Fitting a nanobody to an ArsR family regulator

How do you grip a protein surface where greasy methionines and phenylalanines lie beside charged side chains and exposed backbone? A binder has to cover the nonpolar parts while giving partners to any polar groups it takes away from water. That is the problem posed by this site on an ArsR family transcriptional regulator from Methanomicrobia.

The target sequence is: MEPSVKRTKIINDAADMVPLLQVFNSRLHSQVFDEVSAGWKTKEELDTITGKDTTKSLEALRQGGLVESRWRMPEPGQQPVLEYRTSYSEVRASFQCTMKEMSELIMISFSMDEGLRKLAEDIEAEVEKGNASLINLARVFERSPMFLKAIAKRSGRIAVKGQRLEIVRDRP

The starting nanobody is: DVQLVESGGGLVQPGGSLRLSCAASESILDIAVLAWYRQGPGEQRELVAVIIRDRLAFYADSVKGRFTISRDNAKNMVYLLMSNLRPEDTAVYYCNRFLGRPWGQGTQVTVSS

Co-folded model of the target and the binder:
Amino acid sequence: MEPSVKRTKIINDAADMVPLLQVFNSRLHSQVFDEVSAGWKTKEELDTITGKDTTKSLEALRQGGLVESRWRMPEPGQQPVLEYRTSYSEVRASFQCTMKEMSELIMISFSMDEGLRKLAEDIEAEVEKGNASLINLARVFERSPMFLKAIAKRSGRIAVKGQRLEIVRDRP
Amino acid sequence: DVQLVESGGGLVQPGGSLRLSCAASESILDIAVLAWYRQGPGEQRELVAVIIRDRLAFYADSVKGRFTISRDNAKNMVYLLMSNLRPEDTAVYYCNRFLGRPWGQGTQVTVSS
């Protein structure tokens, strides 16, 4: 059985590009991506290959929806470990935005200056007050819904839920 | 600061082709996002093409399908291959890090009928 079925990630919202673009934020992220594209790897194997702690790189791949994990079959008496591989063989993106919005998307994905960090904190504060709809937040901040969603995706502290933003609950 | 020097511009007829080059003073291997911009007569500088690593490229709608951005990390070069040129492509073209400074002198492309 040699199926030609492709494993395709579909992106229909420009803001969902942010986690994917962050994979290419650093050479380490790109190196980890290449390794898990070549086959299943544990974090320990990735650390050895790259010579660096790959925890943040695996998180970036996970946020982009680009990795899956499974337990590696252990030898008797050994602890199981997680191993990682790319979830998809290709990405298909179909969305429309202005060139200005594209520039903002790339800026948010690769560079967050002090002004953008302050803005992200202000957005988080508004959501904590209960002002969570994207339409209202767009009016308050004078920014497009796409921009606000991109900031939320970049921050990791704000989740996009349909037409609303929500604060991410505590992490484990 | 990395210095980026543009070259390869010139006078070309509509429908013609040019390849712009951008030579970097330092390694570009660790620069994730590189871009070409242009500024036409009396206009603001606008983003034309972006390349992210060796993986992704984005283009302004006005040049999509006609222009190709590429990079050669080993030679520290960024390129813009322009084909099917139109008079509205007339501009000074600049290469830089995405949102980077300072700007180089650019290279003039003139498409005249």

Residues are numbered sequentially along each chain, not by an antibody scheme, and CDR1, CDR2 and CDR3 are the nanobody's binding loops. Every structure here is computed, and every effect on binding is judged from the modelled interface rather than measured. Each candidate makes substitutions in the working design, the best nanobody so far.

What happens when CDR2 takes two tyrosines, R55->Y and F58->Y? The pair is predicted to diminish binding. The binder's R55 lies against target F24 and forms a salt bridge with target D34, while its F58 rests on target M102. The candidate cannot be placed reliably, so its new contacts are unknown and neither substitution can be blamed alone.

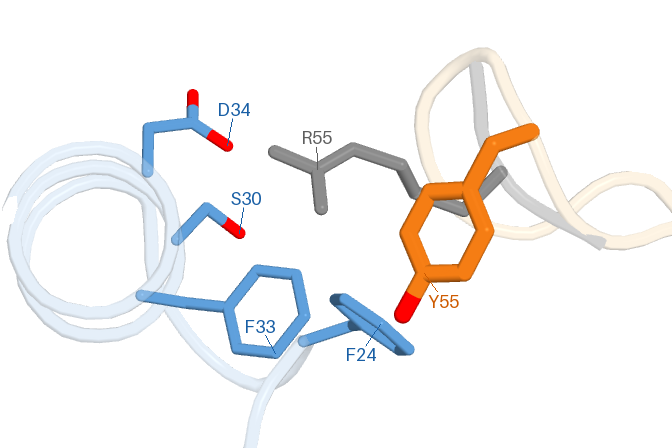
R55->Y is overlaid on the earlier pose near target F24, S30, F33 and D34, with the old side chain gray, the new one orange and target residues blue. Each close-up shows one of several predicted models, with close polar atoms joined by dashes; the text goes by what most predictions agree on, which may be fewer bonds.

How does Y59->M, further along CDR2, fare? Predicted binding diminishes sharply. Y59 only grazes target M99, yet the methionine version has no dependable placement. The contacts do not explain so large a loss.

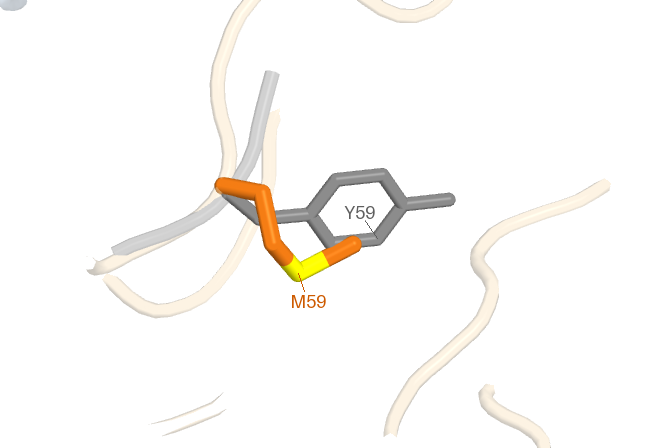
Y59->M is shown, with no target residue close enough to draw.

What about I52->V together with F58->Y, both in CDR2? This is predicted to diminish binding greatly. I52 sits against target F24 and F110, and F58 against target M102. The shorter valine may leave a gap, but the candidate's position is uncertain and the two effects cannot be separated.

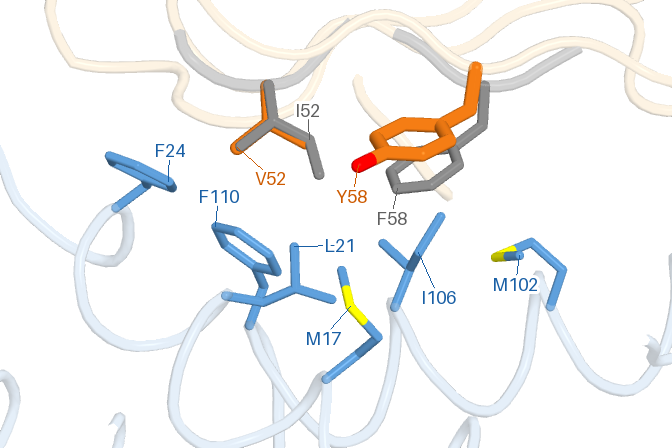
I52->V and F58->Y are overlaid on the earlier pose among target M17, L21, F24, M102, I106 and F110.

What does R55->F do alone? It is predicted to diminish binding, and no clear arrangement emerges. Phenylalanine could in principle cover target F24, but it offers nothing polar to target D34, which probably loses its partner.

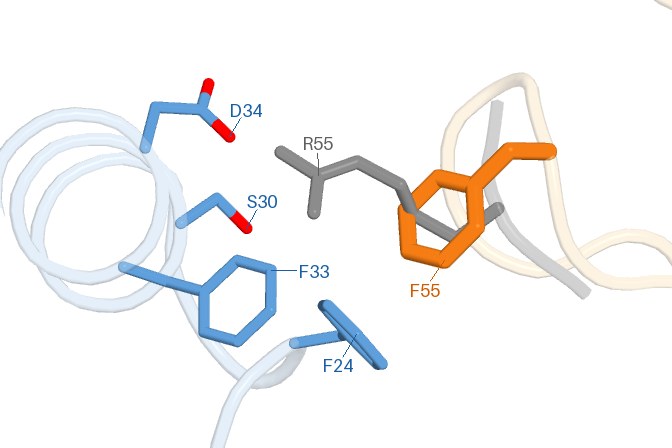
R55->F is overlaid on the earlier pose beside target F24, S30, F33 and D34.

And L56->V, next door? Modelled binding diminishes here too. The leucine touches target F24, and valine, one carbon shorter, may not reach it, though the complex is too uncertain to confirm that.

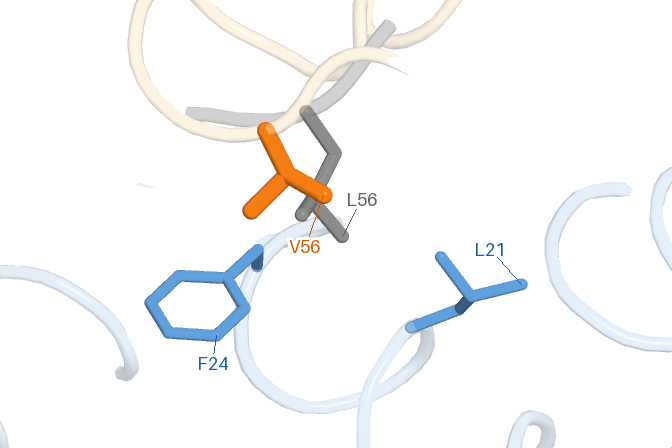
L56->V appears with target L21 and F24.

How does CDR1 respond to V33->A? The substitution is predicted to diminish binding severely. V33 nestles against target I106 and F110, and with alanine the nanobody finds no settled position. A lone methyl group probably covers too little of this nonpolar patch.

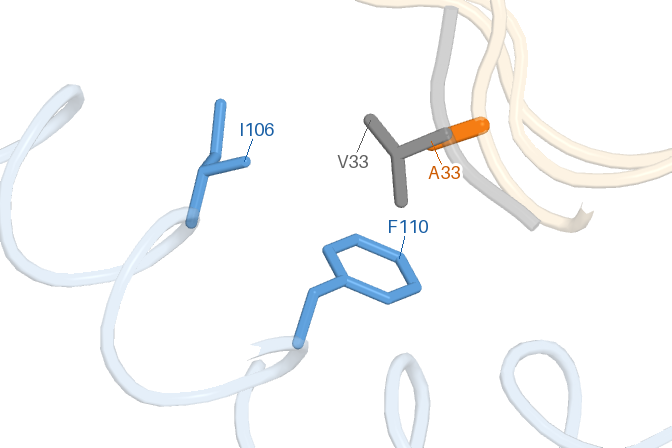
V33->A is seen beside target I106 and F110.

What if the still unchanged starting nanobody takes D54->K and L56->F in CDR2? Together they are predicted to boost binding. Where leucine touches only target F24, phenylalanine also reaches target L20 and L21, as suits a broad ring on a greasy helix. Position 54 has no consistent contact with either charge. The ring is thus the more visible explanation, though neither substitution is isolated. Both enter the working design.

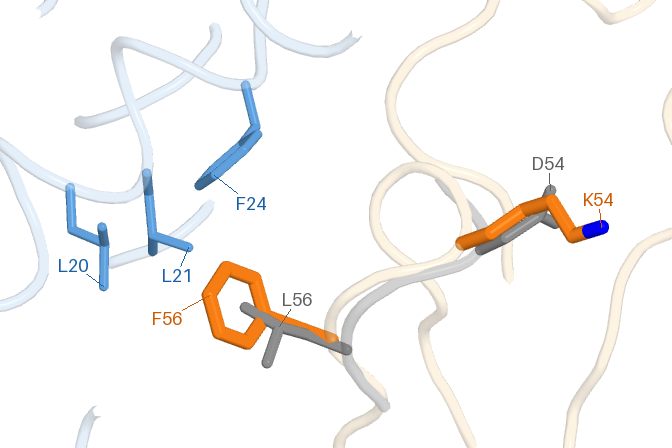
D54->K and L56->F are shown with target L20, L21 and F24.

Where do L29->F in CDR1 and F98->L in CDR3 lead? To strongly diminished binding, according to the prediction. L29 leans on target R27, and F98 spans target S103, I106 and M107. Leucine may cover that helix less well than a ring, but the candidate's placement is unresolved and either substitution could be responsible.

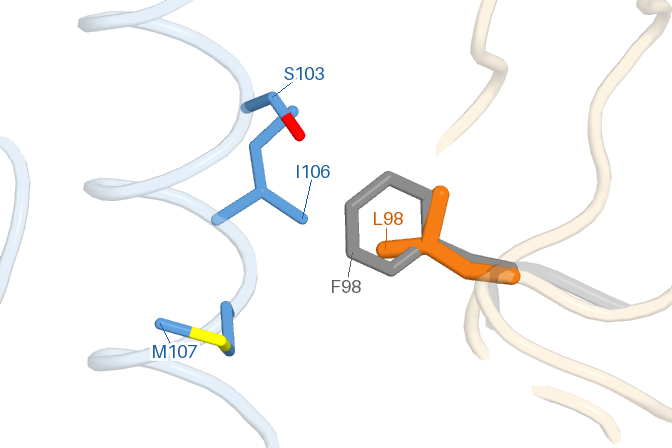
F98->L is drawn with target S103, I106 and M107.

What comes of R55->S in CDR2? It is predicted to diminish binding steeply. In the working design, R55 stretches across target F24 and F33 and pairs with target D34. No trustworthy complex results with serine, which is probably too short to do both jobs.

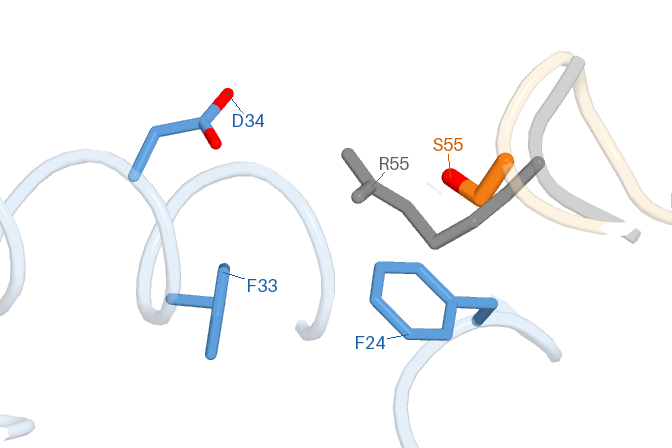
R55->S appears near target F24, F33 and D34.

How about D30->S in CDR1? Computed binding is greatly diminished. The binder's D30 forms a salt bridge with target R27, which neutral serine cannot reproduce. Losing that attraction may be why the nanobody no longer has a definite placement.

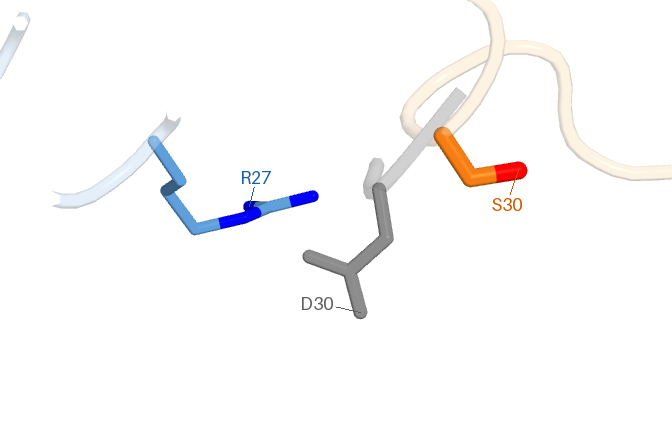
D30->S is shown beside target R27.

What does A32->R do in the same loop? It is predicted to diminish binding heavily, and leaves the pose in doubt. The small alanine fits against target N25 and F110. Arginine probably crowds that space, and may also bring a positive charge too near target R27.

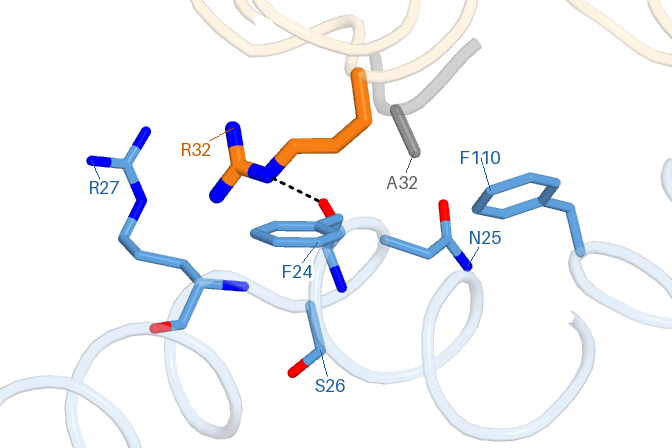
A32->R is drawn among target F24, N25, S26, R27 and F110.

How do L29->Y in CDR1 and F98->I in CDR3 compare with the working design? They are predicted to diminish binding by a wide margin. The contacts at stake are again those of L29 with target R27 and F98 with target S103, I106 and M107, and their replacements cannot be read reliably. Both candidates at these positions add a ring at 29 and remove one at 98, so the cause remains ambiguous.

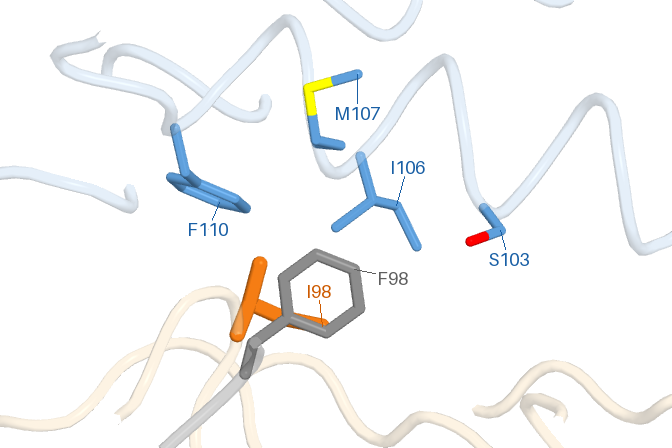
F98->I appears with target S103, I106, M107 and F110.

What follows from D30->N in CDR1? Binding is predicted to diminish. Asparagine keeps roughly the shape of aspartate but cannot form the salt bridge with target R27, and the arrangement is again uncertain. Taken with the serine result, this suggests that the charge itself matters.

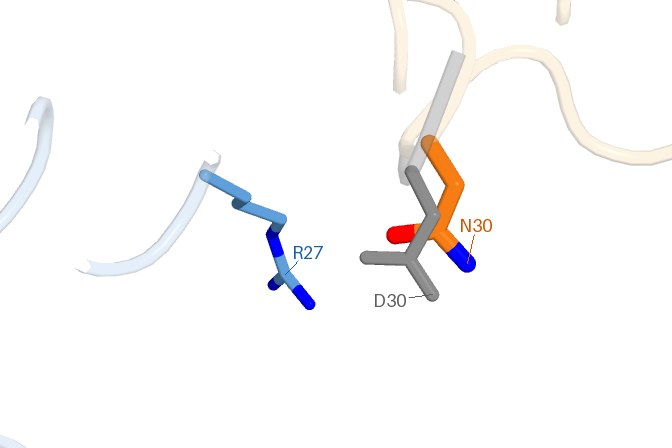
D30->N is seen next to target R27.

What does R55->Y do on its own, now flanked by K54 and F56? It is predicted to boost binding greatly, and joins the working design. Tyrosine keeps the arginine's contacts with target F24 and F33, and trades the salt bridge for hydrogen bonds to target D34 and the backbone of target S30. Its neighbours adjust: K54 takes over the salt bridge with target D34, R53 hydrogen bonds to target S30, and F56 exchanges target L21 for M17. Meanwhile V50 lets go of target I106, and I52 of target F110.

A ring with a polar tip seems well suited to this mixed patch. The earlier tyrosine and phenylalanine candidates lack K54 to pair with target D34, which may explain their different outcomes, although they also differ elsewhere.

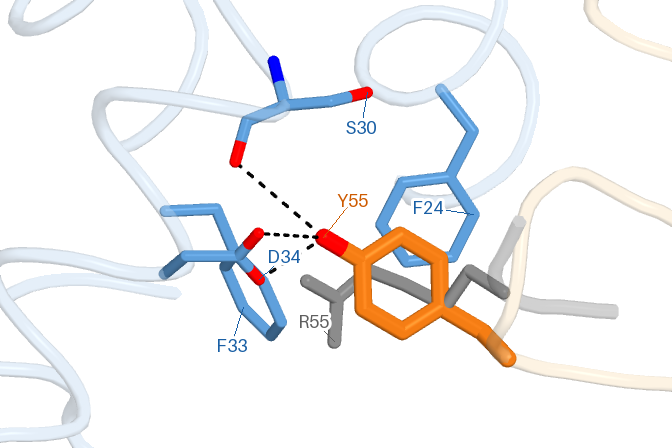
R55->Y is shown with target F24, S30, F33 and D34.

What is the effect of L99->Q in CDR3? Predicted binding gets a boost, and the glutamine is kept. L99 touches target M107 in the starting complex, but at this stage neither side chain holds a persistent contact, so the contacts do not account for the gain. A polar residue may simply suit a position that could be partly exposed to water.

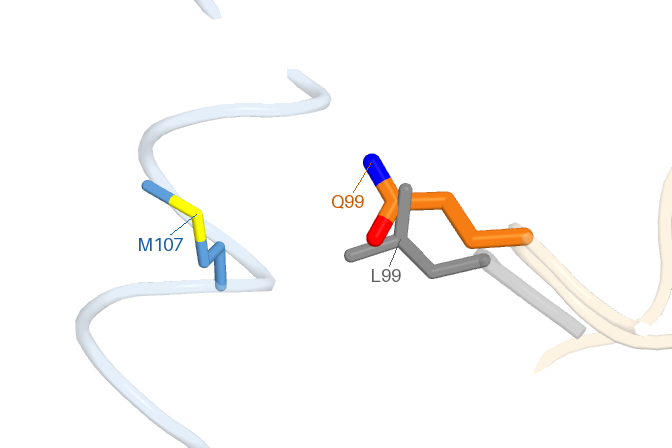
L99->Q is drawn near target M107.

How does Y59->E in CDR2 turn out? It is predicted to leave binding about the same, and is not carried forward. Both side chains merely brush target M99. Elsewhere I52 gains target I106, while F56 loses target L20 and F58 loses target M17 and A93. Why glutamate is tolerated here when methionine is not in the starting nanobody is unclear.

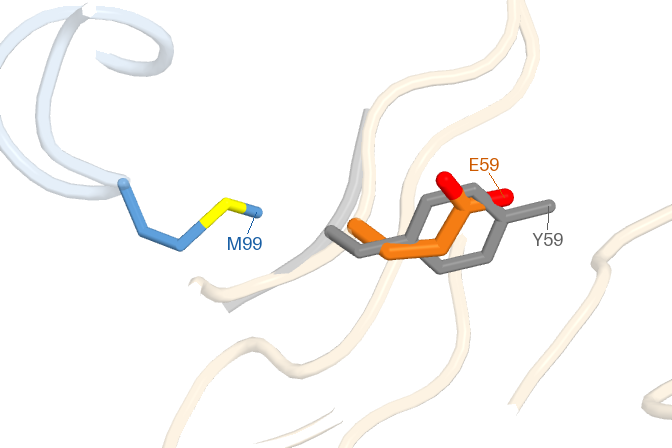
Y59->E appears beside target M99.

What about F58->Y by itself, also in CDR2? The added hydroxyl is predicted to boost binding, and the working design adopts it. Phenylalanine touches target M17, A93, F95 and M102. Tyrosine lies against target A93, C97, M99 and M102 and hydrogen bonds to the backbone of C97, which plausibly anchors the ring.

Alongside this, Y55 gains contact with target S30 and a backbone-to-backbone hydrogen bond with target V91, and I52 reaches target I106. V33 releases target I106, and F56 leaves target L20 and F24. The two earlier candidates containing Y58 show how other substitutions and different surroundings can hide a useful residue.

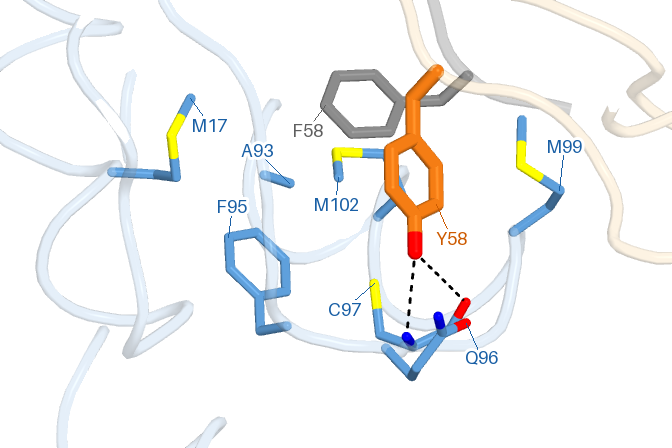
F58->Y is shown among target M17, A93, F95, Q96, C97, M99 and M102.

What happens with F56->A in the same loop? Binding is predicted to diminish drastically. F56 now rests on target M17, V91, R92, A93 and M102, linking helices and strand. Alanine probably leaves a hollow there, and the candidate cannot be positioned with confidence, so phenylalanine stays.

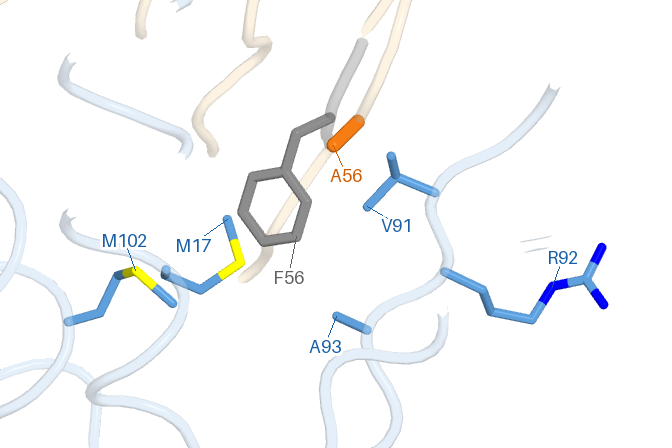
F56->A is drawn with target M17, V91, R92, A93 and M102.

The best design overall carries D54->K, R55->Y, L56->F, F58->Y and L99->Q. Together they are predicted to boost binding greatly over the start, with a confidently modelled interface.

Its sequence is: DVQLVESGGGLVQPGGSLRLSCAASESILDIAVLAWYRQGPGEQRELVAVIIRKYFAYYADSVKGRFTISRDNAKNMVYLLMSNLRPEDTAVYYCNRFQGRPWGQGTQVTVSS

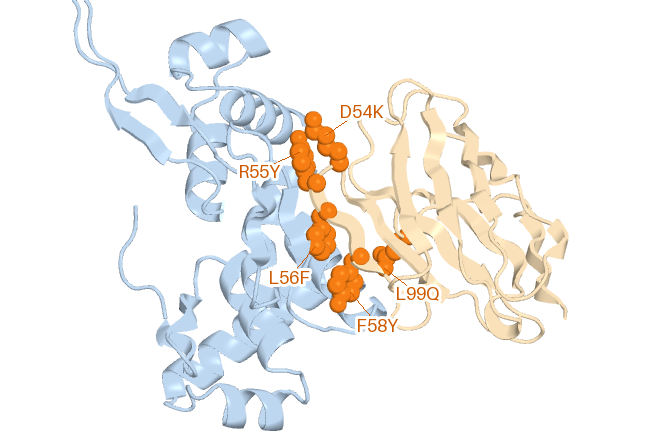
The whole final complex shows the target in pale blue and the binder in pale orange, with side chains that differ from the start as orange spheres.

So what does this target want from a binder? The predictions favor an aromatic CDR2: F56 to fill the space between target M17, M102 and the strand around A93, and Y55 and Y58 to combine nonpolar contact with hydrogen bonds to the target's backbone. They favor opposite charges beside the target's own, with binder D30 facing target R27 and binder K54 facing target D34, while binder R53 hydrogen bonds to the backbone of target F24 and N25. The target's nonpolar helical surface is covered by the binder's small A32, branched V33 and I52, and aromatic F98. Glutamine is preferred to leucine at binder position 99, and touches target M107 in the final complex.

The predictions disfavor neutralizing binder D30, putting arginine at 32, shrinking 33 or 56, or leaving target D34 without a partner. More tentatively, since these substitutions come only in pairs, they favor keeping L29, I52 and F98 as they are.